# Mutating a minibinder against translation initiation factor IF-1

The target was translation initiation factor IF-1 from the PVC group.

Target sequence: MTTPNTIEVEGTIVTILPGTMFRVELDEGQHQVLAHISGKMRKHFVRLTCGDRVKLEMSPHDLTKARILYRLDRPSQDHRPARRSQRFRRGGRKP

Starting binder sequence: MRAFIERGLATLSPAERRLFDMAAAENRRAVDAMGGLSEAEKARKMTTYKYLIMIYILAQRRRAQHQ

In silico complex, binder last:
């Protein structure tokens, strides 16, 4: 049995950053880490947006950064597609 | 989170505790080297890092017991 030298944790995307980087908030600590997508995810053109849940990989020896392994299933409450016009006086405009 | 860390530390074997202390020290050096962090920010990061290291050690323990 192979013993991995990494920590796998779950988190939620909170900010999209340039260069396929993301700020992810971990489930337990309200702690945010800087994460890059894995090459597998880039190869498969996986789209990530704020609110998406992801599996992260980190080394216990360098917890300042993480790698996003894959997207977890979306919660059903956010499964509703955002209709392009399903709103009244919806914001997008600044006062 | 602190309570989880404290309870976990009470259960560690000597080898597990050495791993925890080593990893915590490595990450403390990284935090100290970052610059621009307040003491409160450093403390929050270290608490979270210790939590993650504990998660790692407990997962490794479970795998070792399986083997």
């Amino acid at each position: 049995m192979t013993t991995p030298n990494t920590i796998e944790v779950e988190g939620t995307i909170v900010t999209i950053l340039p260069g396929t980087m993301f700020r992810v908030e971990l489930d337990e600590g309200q702690h945010q880490v800087l994460a890059h997508i894995s090459g597998k995810m880039r190869k498969h053109f996986v789209r990530l947006t704020c609110g998406d849940r992801v599996k992260l990989e980190m080394s216990p020896h360098d917890l300042t950064k993480a790698r996003i392994l894959y997207r977890l299933d979306r919660p059903s409450q956010d499964h509703r597609p955002a209709r392009r016009s399903q709103r009244f006086r919806r914001g997008g405009r600044k006062p | 989170m602190r309570a989880f860390i404290e309870r976990g530390l009470a259960t560690l074997s000597p080898a597990e505790r050495r791993l925890f202390d080593m990893a915590a020290a490595e990450n403390r050096r990284a935090v100290d080297a970052m610059g621009g962090l307040s003491e409160a920010e450093k403390a929050r990061k270290m608490t979270t890092y210790k939590y993650l290291i504990m998660i790692y050690i407990l997962a490794q323990r479970r795998r070792a017991q399986h083997q």

All structures and changes in binding were computed, not measured.

## A30E

With A30E present, the binder's hold on the target was predicted to loosen. Ala30, in binder helix 2, had grazed target Thr64, and the variant could not be placed reliably. Repulsion between the glutamate and nearby target Asp62 was a plausible cause. The parent sequence, meaning the best design so far, stayed unchanged.

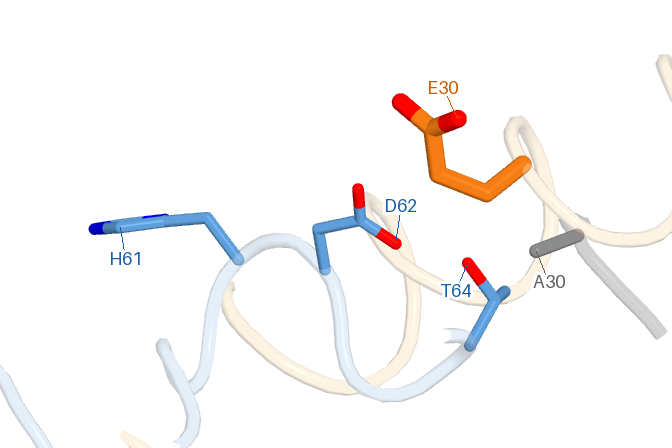
A30E beside target His61, Asp62 and Thr64, with the old side chain gray, the new one orange and target residues blue. In every panel, a dashed line is a polar contact in that particular model; a bond that most other predictions lack is treated as absent in the text.

## M1L

Relative to the parent sequence, M1L gave a roughly equivalent predicted binder. Met1, in the binder's terminal loop, had rested against target Gly29, whereas leucine only brushed target Glu28. The methionine contact seemed dispensable, and the mutation was not kept.

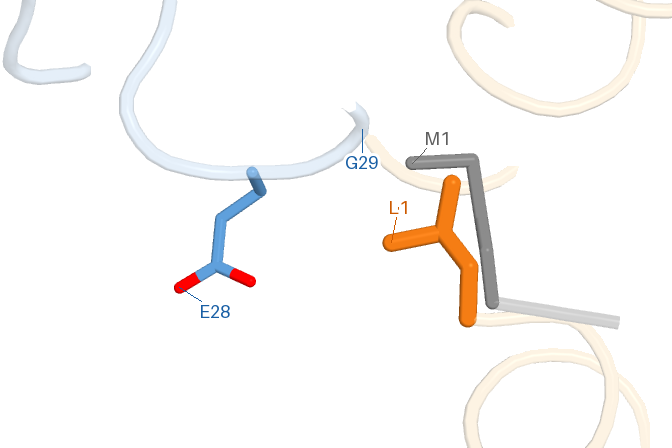
M1L near target Glu28 and Gly29.

## Y51A/L52W

When Y51A/L52W was introduced, predicted binding was greatly weakened. In binder helix 3, Tyr51 had lain against target Glu28, and Leu52 against target Leu26 and Leu63. The variant had no dependable pose and was dropped. Tryptophan may have crowded the target's leucines, but neither mutation was tested alone.

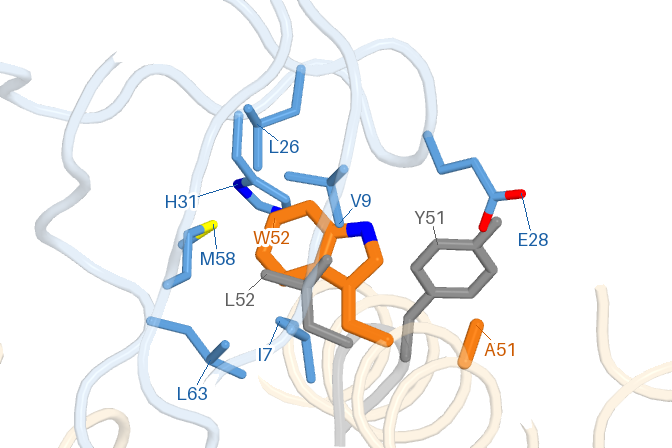
Y51A/L52W with target residues including Leu26, Glu28, Met58 and Leu63.

## L52F/Y56V

Following L52F/Y56V, the modelled complex showed severely impaired binding. Phenylalanine enlarged binder position 52, while valine removed a helix 3 ring that had covered target Asn5, Thr6, Ile7 and Pro60. Either could have spoiled the fit, and no trustworthy pose emerged to distinguish them. Both were discarded.

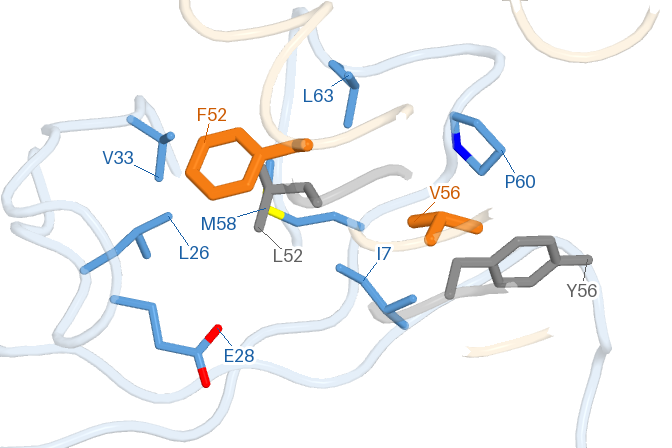
L52F/Y56V with target residues including Ile7, Leu26, Pro60 and Leu63.

## Q67M

With Q67M in place, the binder's predicted grip held steady. Neither side chain at the binder's last position engaged the target consistently. Elsewhere, binder Asn27 gained contact with target Asp62, and binder Tyr56 lost target Asn5. The parent sequence was retained.

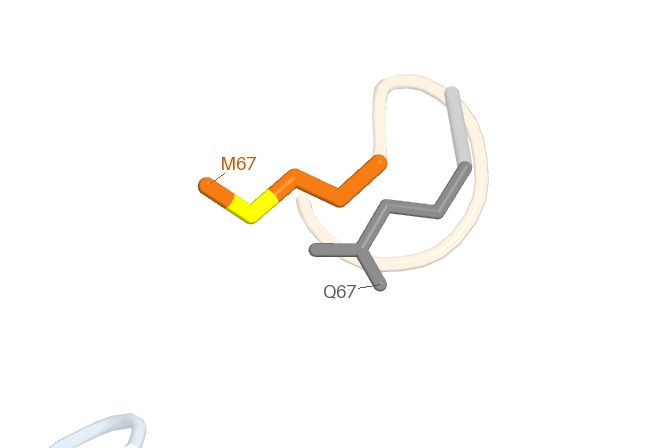
Q67M, with the old binder laid onto the new pose and no target residue close enough to draw.

## I53M/Q67A

Compared with the parent sequence, I53M/Q67A made a far poorer predicted binder. Ile53, in binder helix 3, had packed against target Leu63, and the variant could not be positioned with confidence. Because position 67 had tolerated methionine, losing the branched isoleucine was the likelier cause, though unproven. Neither mutation was kept.

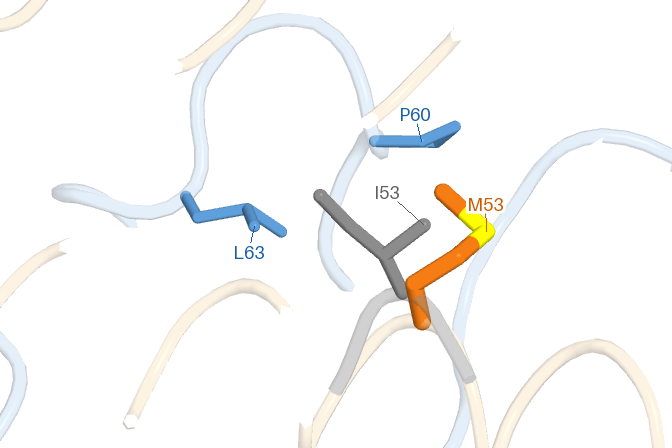
I53M beside target Pro60 and Leu63.

## M1L/Y51R

When M1L/Y51R entered the parent sequence, computed binding was left essentially unchanged. Binder Leu1 made no lasting contact, and Arg51 only skimmed target Glu28 and Gly29, forming no salt bridge. Binder Asn27 again picked up target Asp62. The ring at position 51 therefore appeared inessential, but the pair was not adopted.

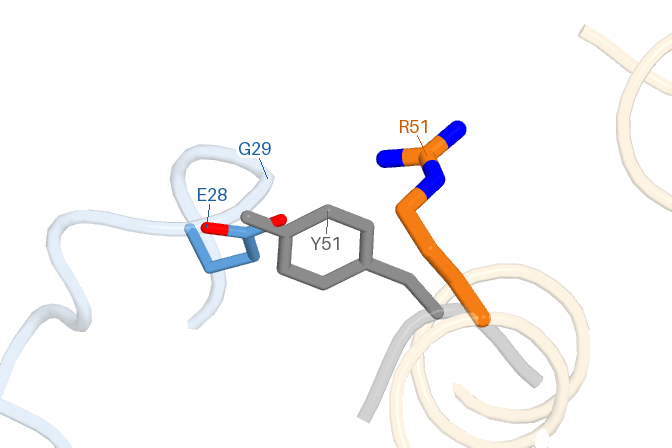
Y51R near target Glu28 and Gly29.

## Y56L

Following Y56L, the complex showed impaired predicted binding. Binder Tyr56 had spanned target Asn5 to Ile7 and Pro60, while the leucine variant lacked a reliable pose. This suggested that a smaller aliphatic group could not replace the broad aromatic ring, and tyrosine stayed.

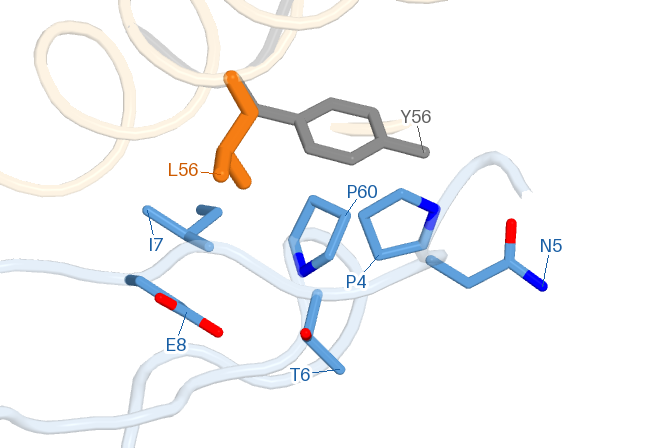
Y56L laid onto the earlier design's pose, beside target Pro4 through Glu8 and Pro60.

## E26H/M34T

With E26H/M34T present, the binder's hold was expected to slacken. Glu26, in binder helix 2, had hydrogen-bonded to target His61, and Met34, in the following loop, had leaned on target Thr64. Either interaction may have suffered, but the variant's placement was too uncertain to tell. It was set aside.

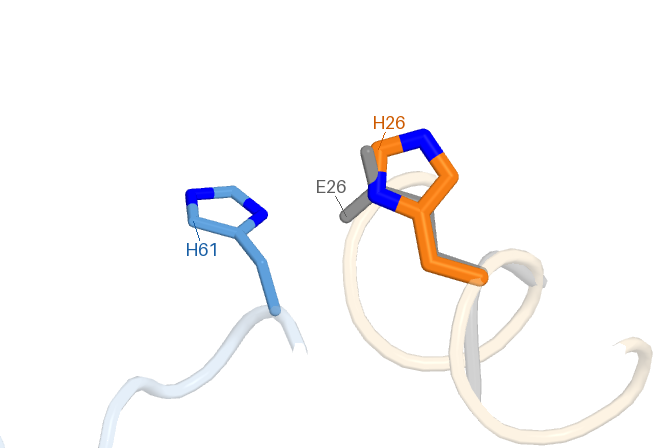
E26H laid onto the earlier design's pose, next to target His61.

## R63M

Relative to the parent sequence, R63M yielded a comparable predicted binder. Neither arginine nor methionine at this binder helix 3 position touched the target steadily, which probably explained the indifference. Arginine was retained.

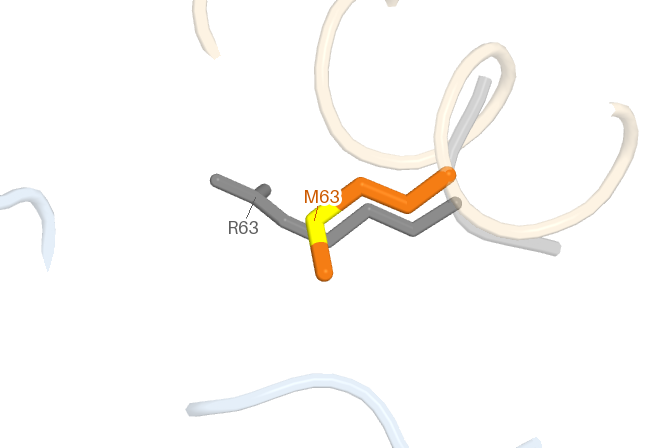
R63M, with the old binder laid onto the new pose and no target residue within drawing range.

## A59Q

When A59Q was introduced, predicted binding was improved. Ala59, in binder helix 3, had made no stable contact, whereas the longer glutamine hydrogen-bonded to the backbone of target Glu8. Binder Arg63 also gained a salt bridge with that glutamate and hydrogen bonds to the target backbone at Pro4 and Thr6. These polar links probably secured the target's N-terminal segment. The variant became the parent sequence.

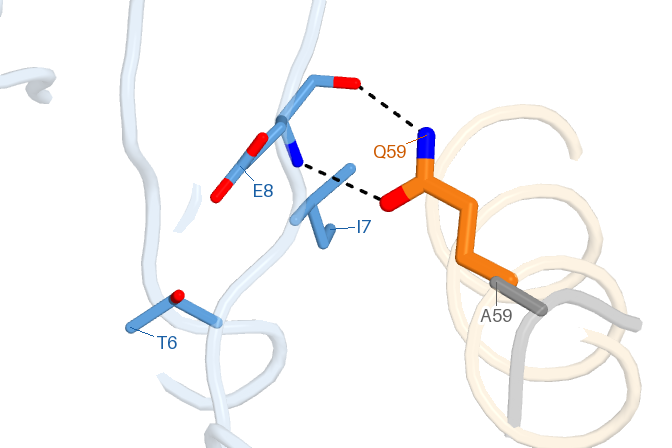
A59Q beside target Thr6, Ile7 and Glu8.

## A23Y/Y49I

Following A23Y/Y49I, the modelled complex showed improved binding. In binder helix 2, Tyr23 kept alanine's contact with target Pro60 and extended to His61. In helix 3, Ile49 met target His31 and Leu63, where the parent's tyrosine had met only Leu63.

Binder Lys45 gained packing and a hydrogen bond with target His31, and binder Met1 reached target Glu28, although binder Leu52 lost target Leu26, Met58 and Leu63. A better fit around both histidines may have outweighed that loss. The mutations were carried forward together, their separate contributions unknown.

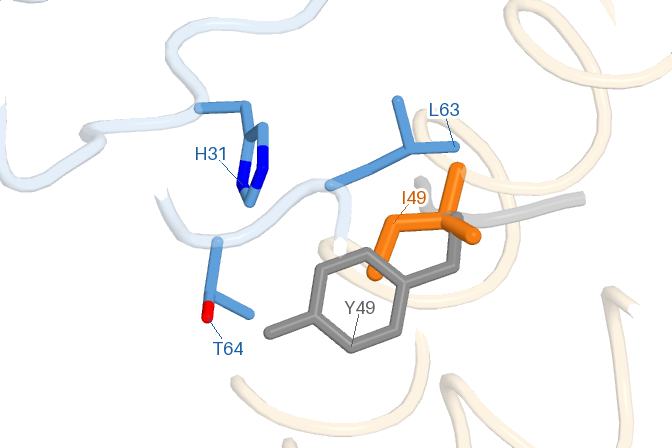
Y49I beside target His31, Leu63 and Thr64.

## I55R/Q59N

Provided I55R/Q59N was present, the binder's hold was predicted to tighten. Ile55, in binder helix 3, had rested on target Ile7. Arginine instead hydrogen-bonded to the backbone of target Glu8 and formed a salt bridge with target Glu28.

Binder Gln59 had by then only grazed target Ile7, and Asn59 made no persistent contact, while binder Gln60 gained target Thr3. Arginine's reach and charge offered the likeliest explanation, though no variant isolated it. Both mutations joined the parent sequence.

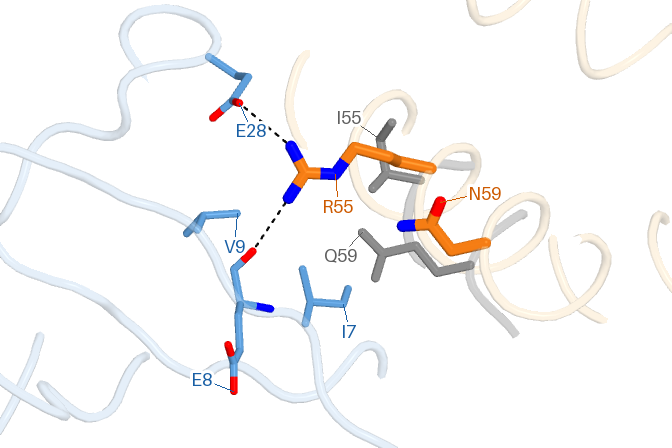
I55R/Q59N with target Ile7, Glu8, Val9 and Glu28.

## R63F

Against this parent sequence, R63F made a poorer predicted binder. Binder Arg63 had contacted target Pro4, and phenylalanine spread across target Thr2, Thr3 and Pro4. The wider contact did not explain the decline, and the mutation was rejected.

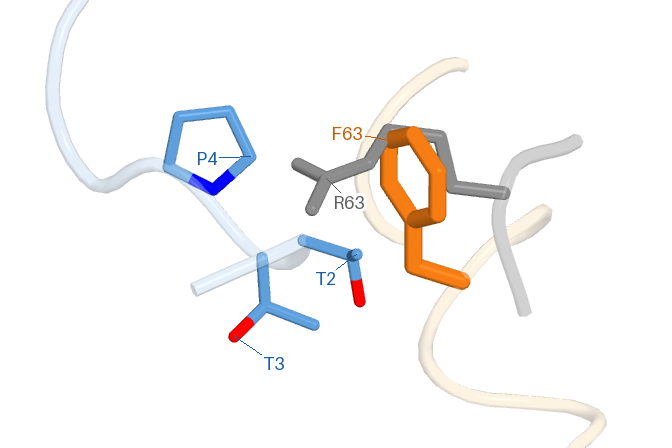
R63F beside target Thr2, Thr3 and Pro4.

## I49Y/R63L

When I49Y/R63L was introduced, computed binding was weakened. The restored binder Tyr49 kept target His31 and Leu63 and added Thr64, while binder position 63 shifted from target Pro4 to Thr3. Binder Lys45 lost its hydrogen bonds to target His31 and the Gln32 backbone, and binder Gln60 lost target Thr3. The bulkier ring may have displaced the lysine, though R63L could also have contributed. Neither was kept.

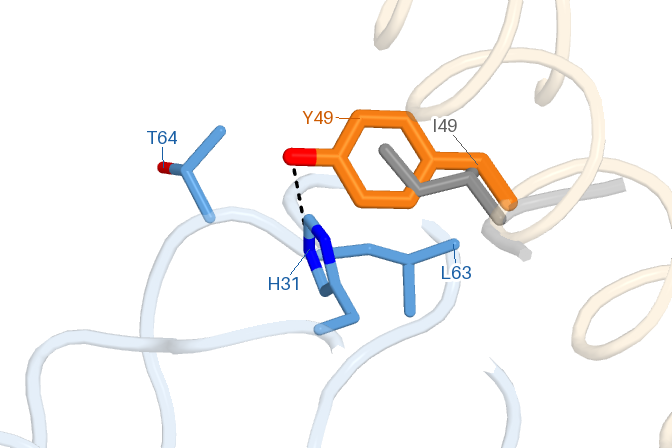
I49Y beside target His31, Leu63 and Thr64.

## A30L

Following A30L, the complex showed essentially unchanged predicted binding. Binder Ala30 had lightly brushed target Asp62 and Thr64, and leucine settled against Asp62. A hydrocarbon beside a carboxylate presumably offered little, so alanine stayed.

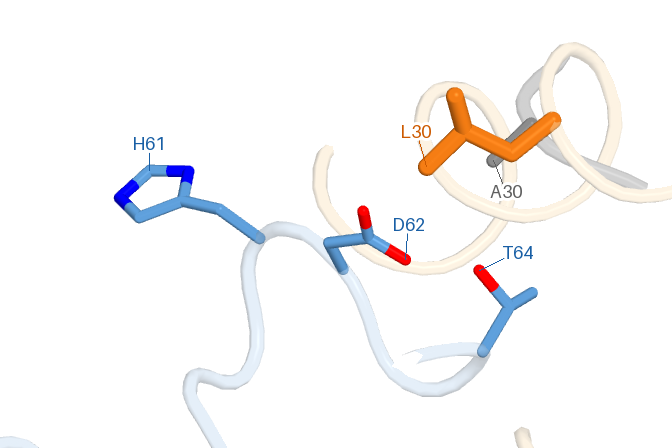
A30L near target His61, Asp62 and Thr64.

## I49S/R63Q

With I49S/R63Q in place, the binder's modelled grip loosened. The small, polar Ser49 scarcely reached target His31 and Leu63, and binder Gln63 only grazed target Pro4. Binder Lys45 lost its hydrogen bond to target His31, although binder Leu52 regained target Leu63. Thinner packing at either mutated site could have been responsible, and the variant was dropped.

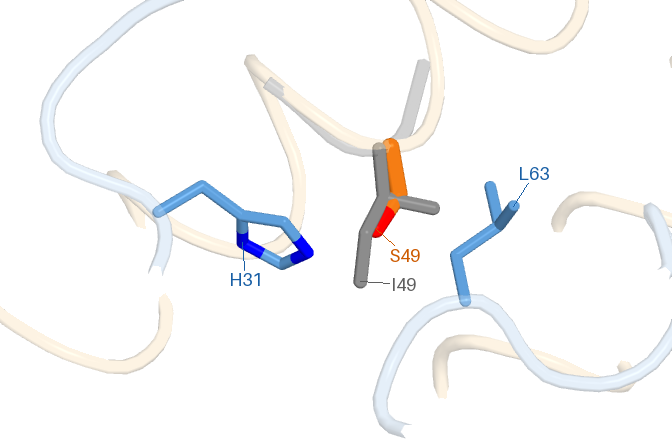
I49S beside target His31 and Leu63.

## A30R

Relative to the parent sequence, A30R produced a roughly equivalent predicted binder. Unlike alanine, binder Arg30 packed and formed a salt bridge with target Asp62, and hydrogen-bonded to the backbone of target His61. The cost of desolvating and ordering arginine may have cancelled these gains. It was not adopted.

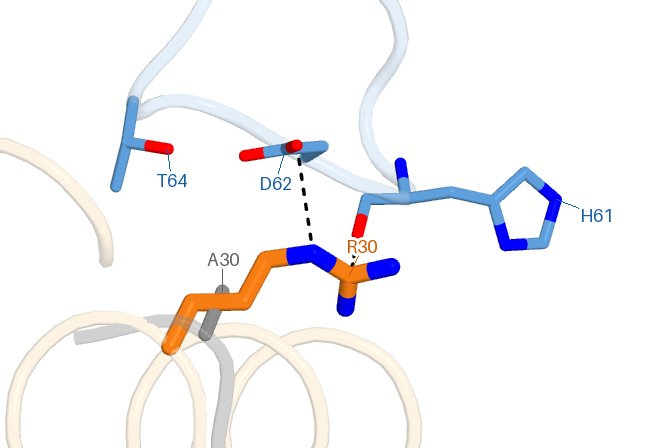
A30R near target His61, Asp62 and Thr64.

## What the target wants from a binder

The best design carried A23Y/Y49I/I55R/A59N relative to the start. It was predicted to bind far better, with a confidently modelled interface.

Final binder sequence: MRAFIERGLATLSPAERRLFDMYAAENRRAVDAMGGLSEAEKARKMTTIKYLIMRYILNQRRRAQHQ

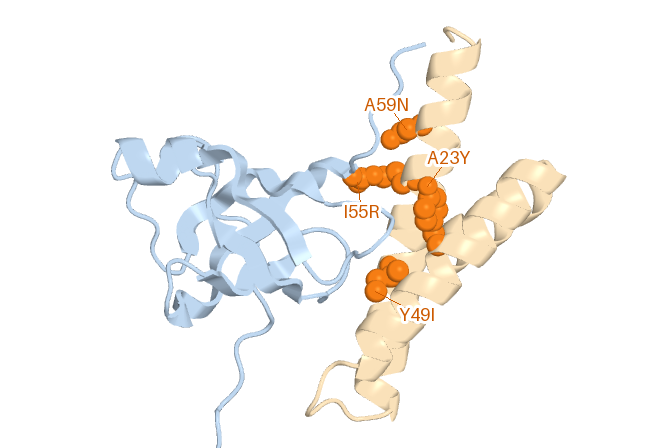
The whole final complex, with the target pale blue, the binder pale orange and side chains that differ from the start as orange spheres.

The predictions favored branched hydrophobic side chains, binder Ile49 and Ile53, against target Leu63, and aromatic rings, binder Tyr23 and Tyr56, against target Pro60. Around these they favored polar partners: binder Glu26 for target His61, Asn27 for the target backbone at Pro60 and Leu63, and Gln60 for the backbone of target Pro4. Long, positively charged side chains completed the interface, with binder Lys45 at target His31 and Gln32, Arg55 bridging the target's Glu8 backbone and Glu28, and Arg63 on target Pro4. Several of these preferences rested on paired mutations or modelled contacts alone.

The predictions disfavored glutamate at binder position 30, leucine at 56 and phenylalanine at 63. Pairs that enlarged Leu52, replaced Ile53, or changed Glu26 with Met34 or Ile49 with Arg63 also fared worse. Leucine at position 1, methionine at 67, and leucine or arginine at 30 brought no predicted benefit. Extra contact alone was not enough, and each predicted improvement came with new hydrogen bonding to the target's backbone or to its His31.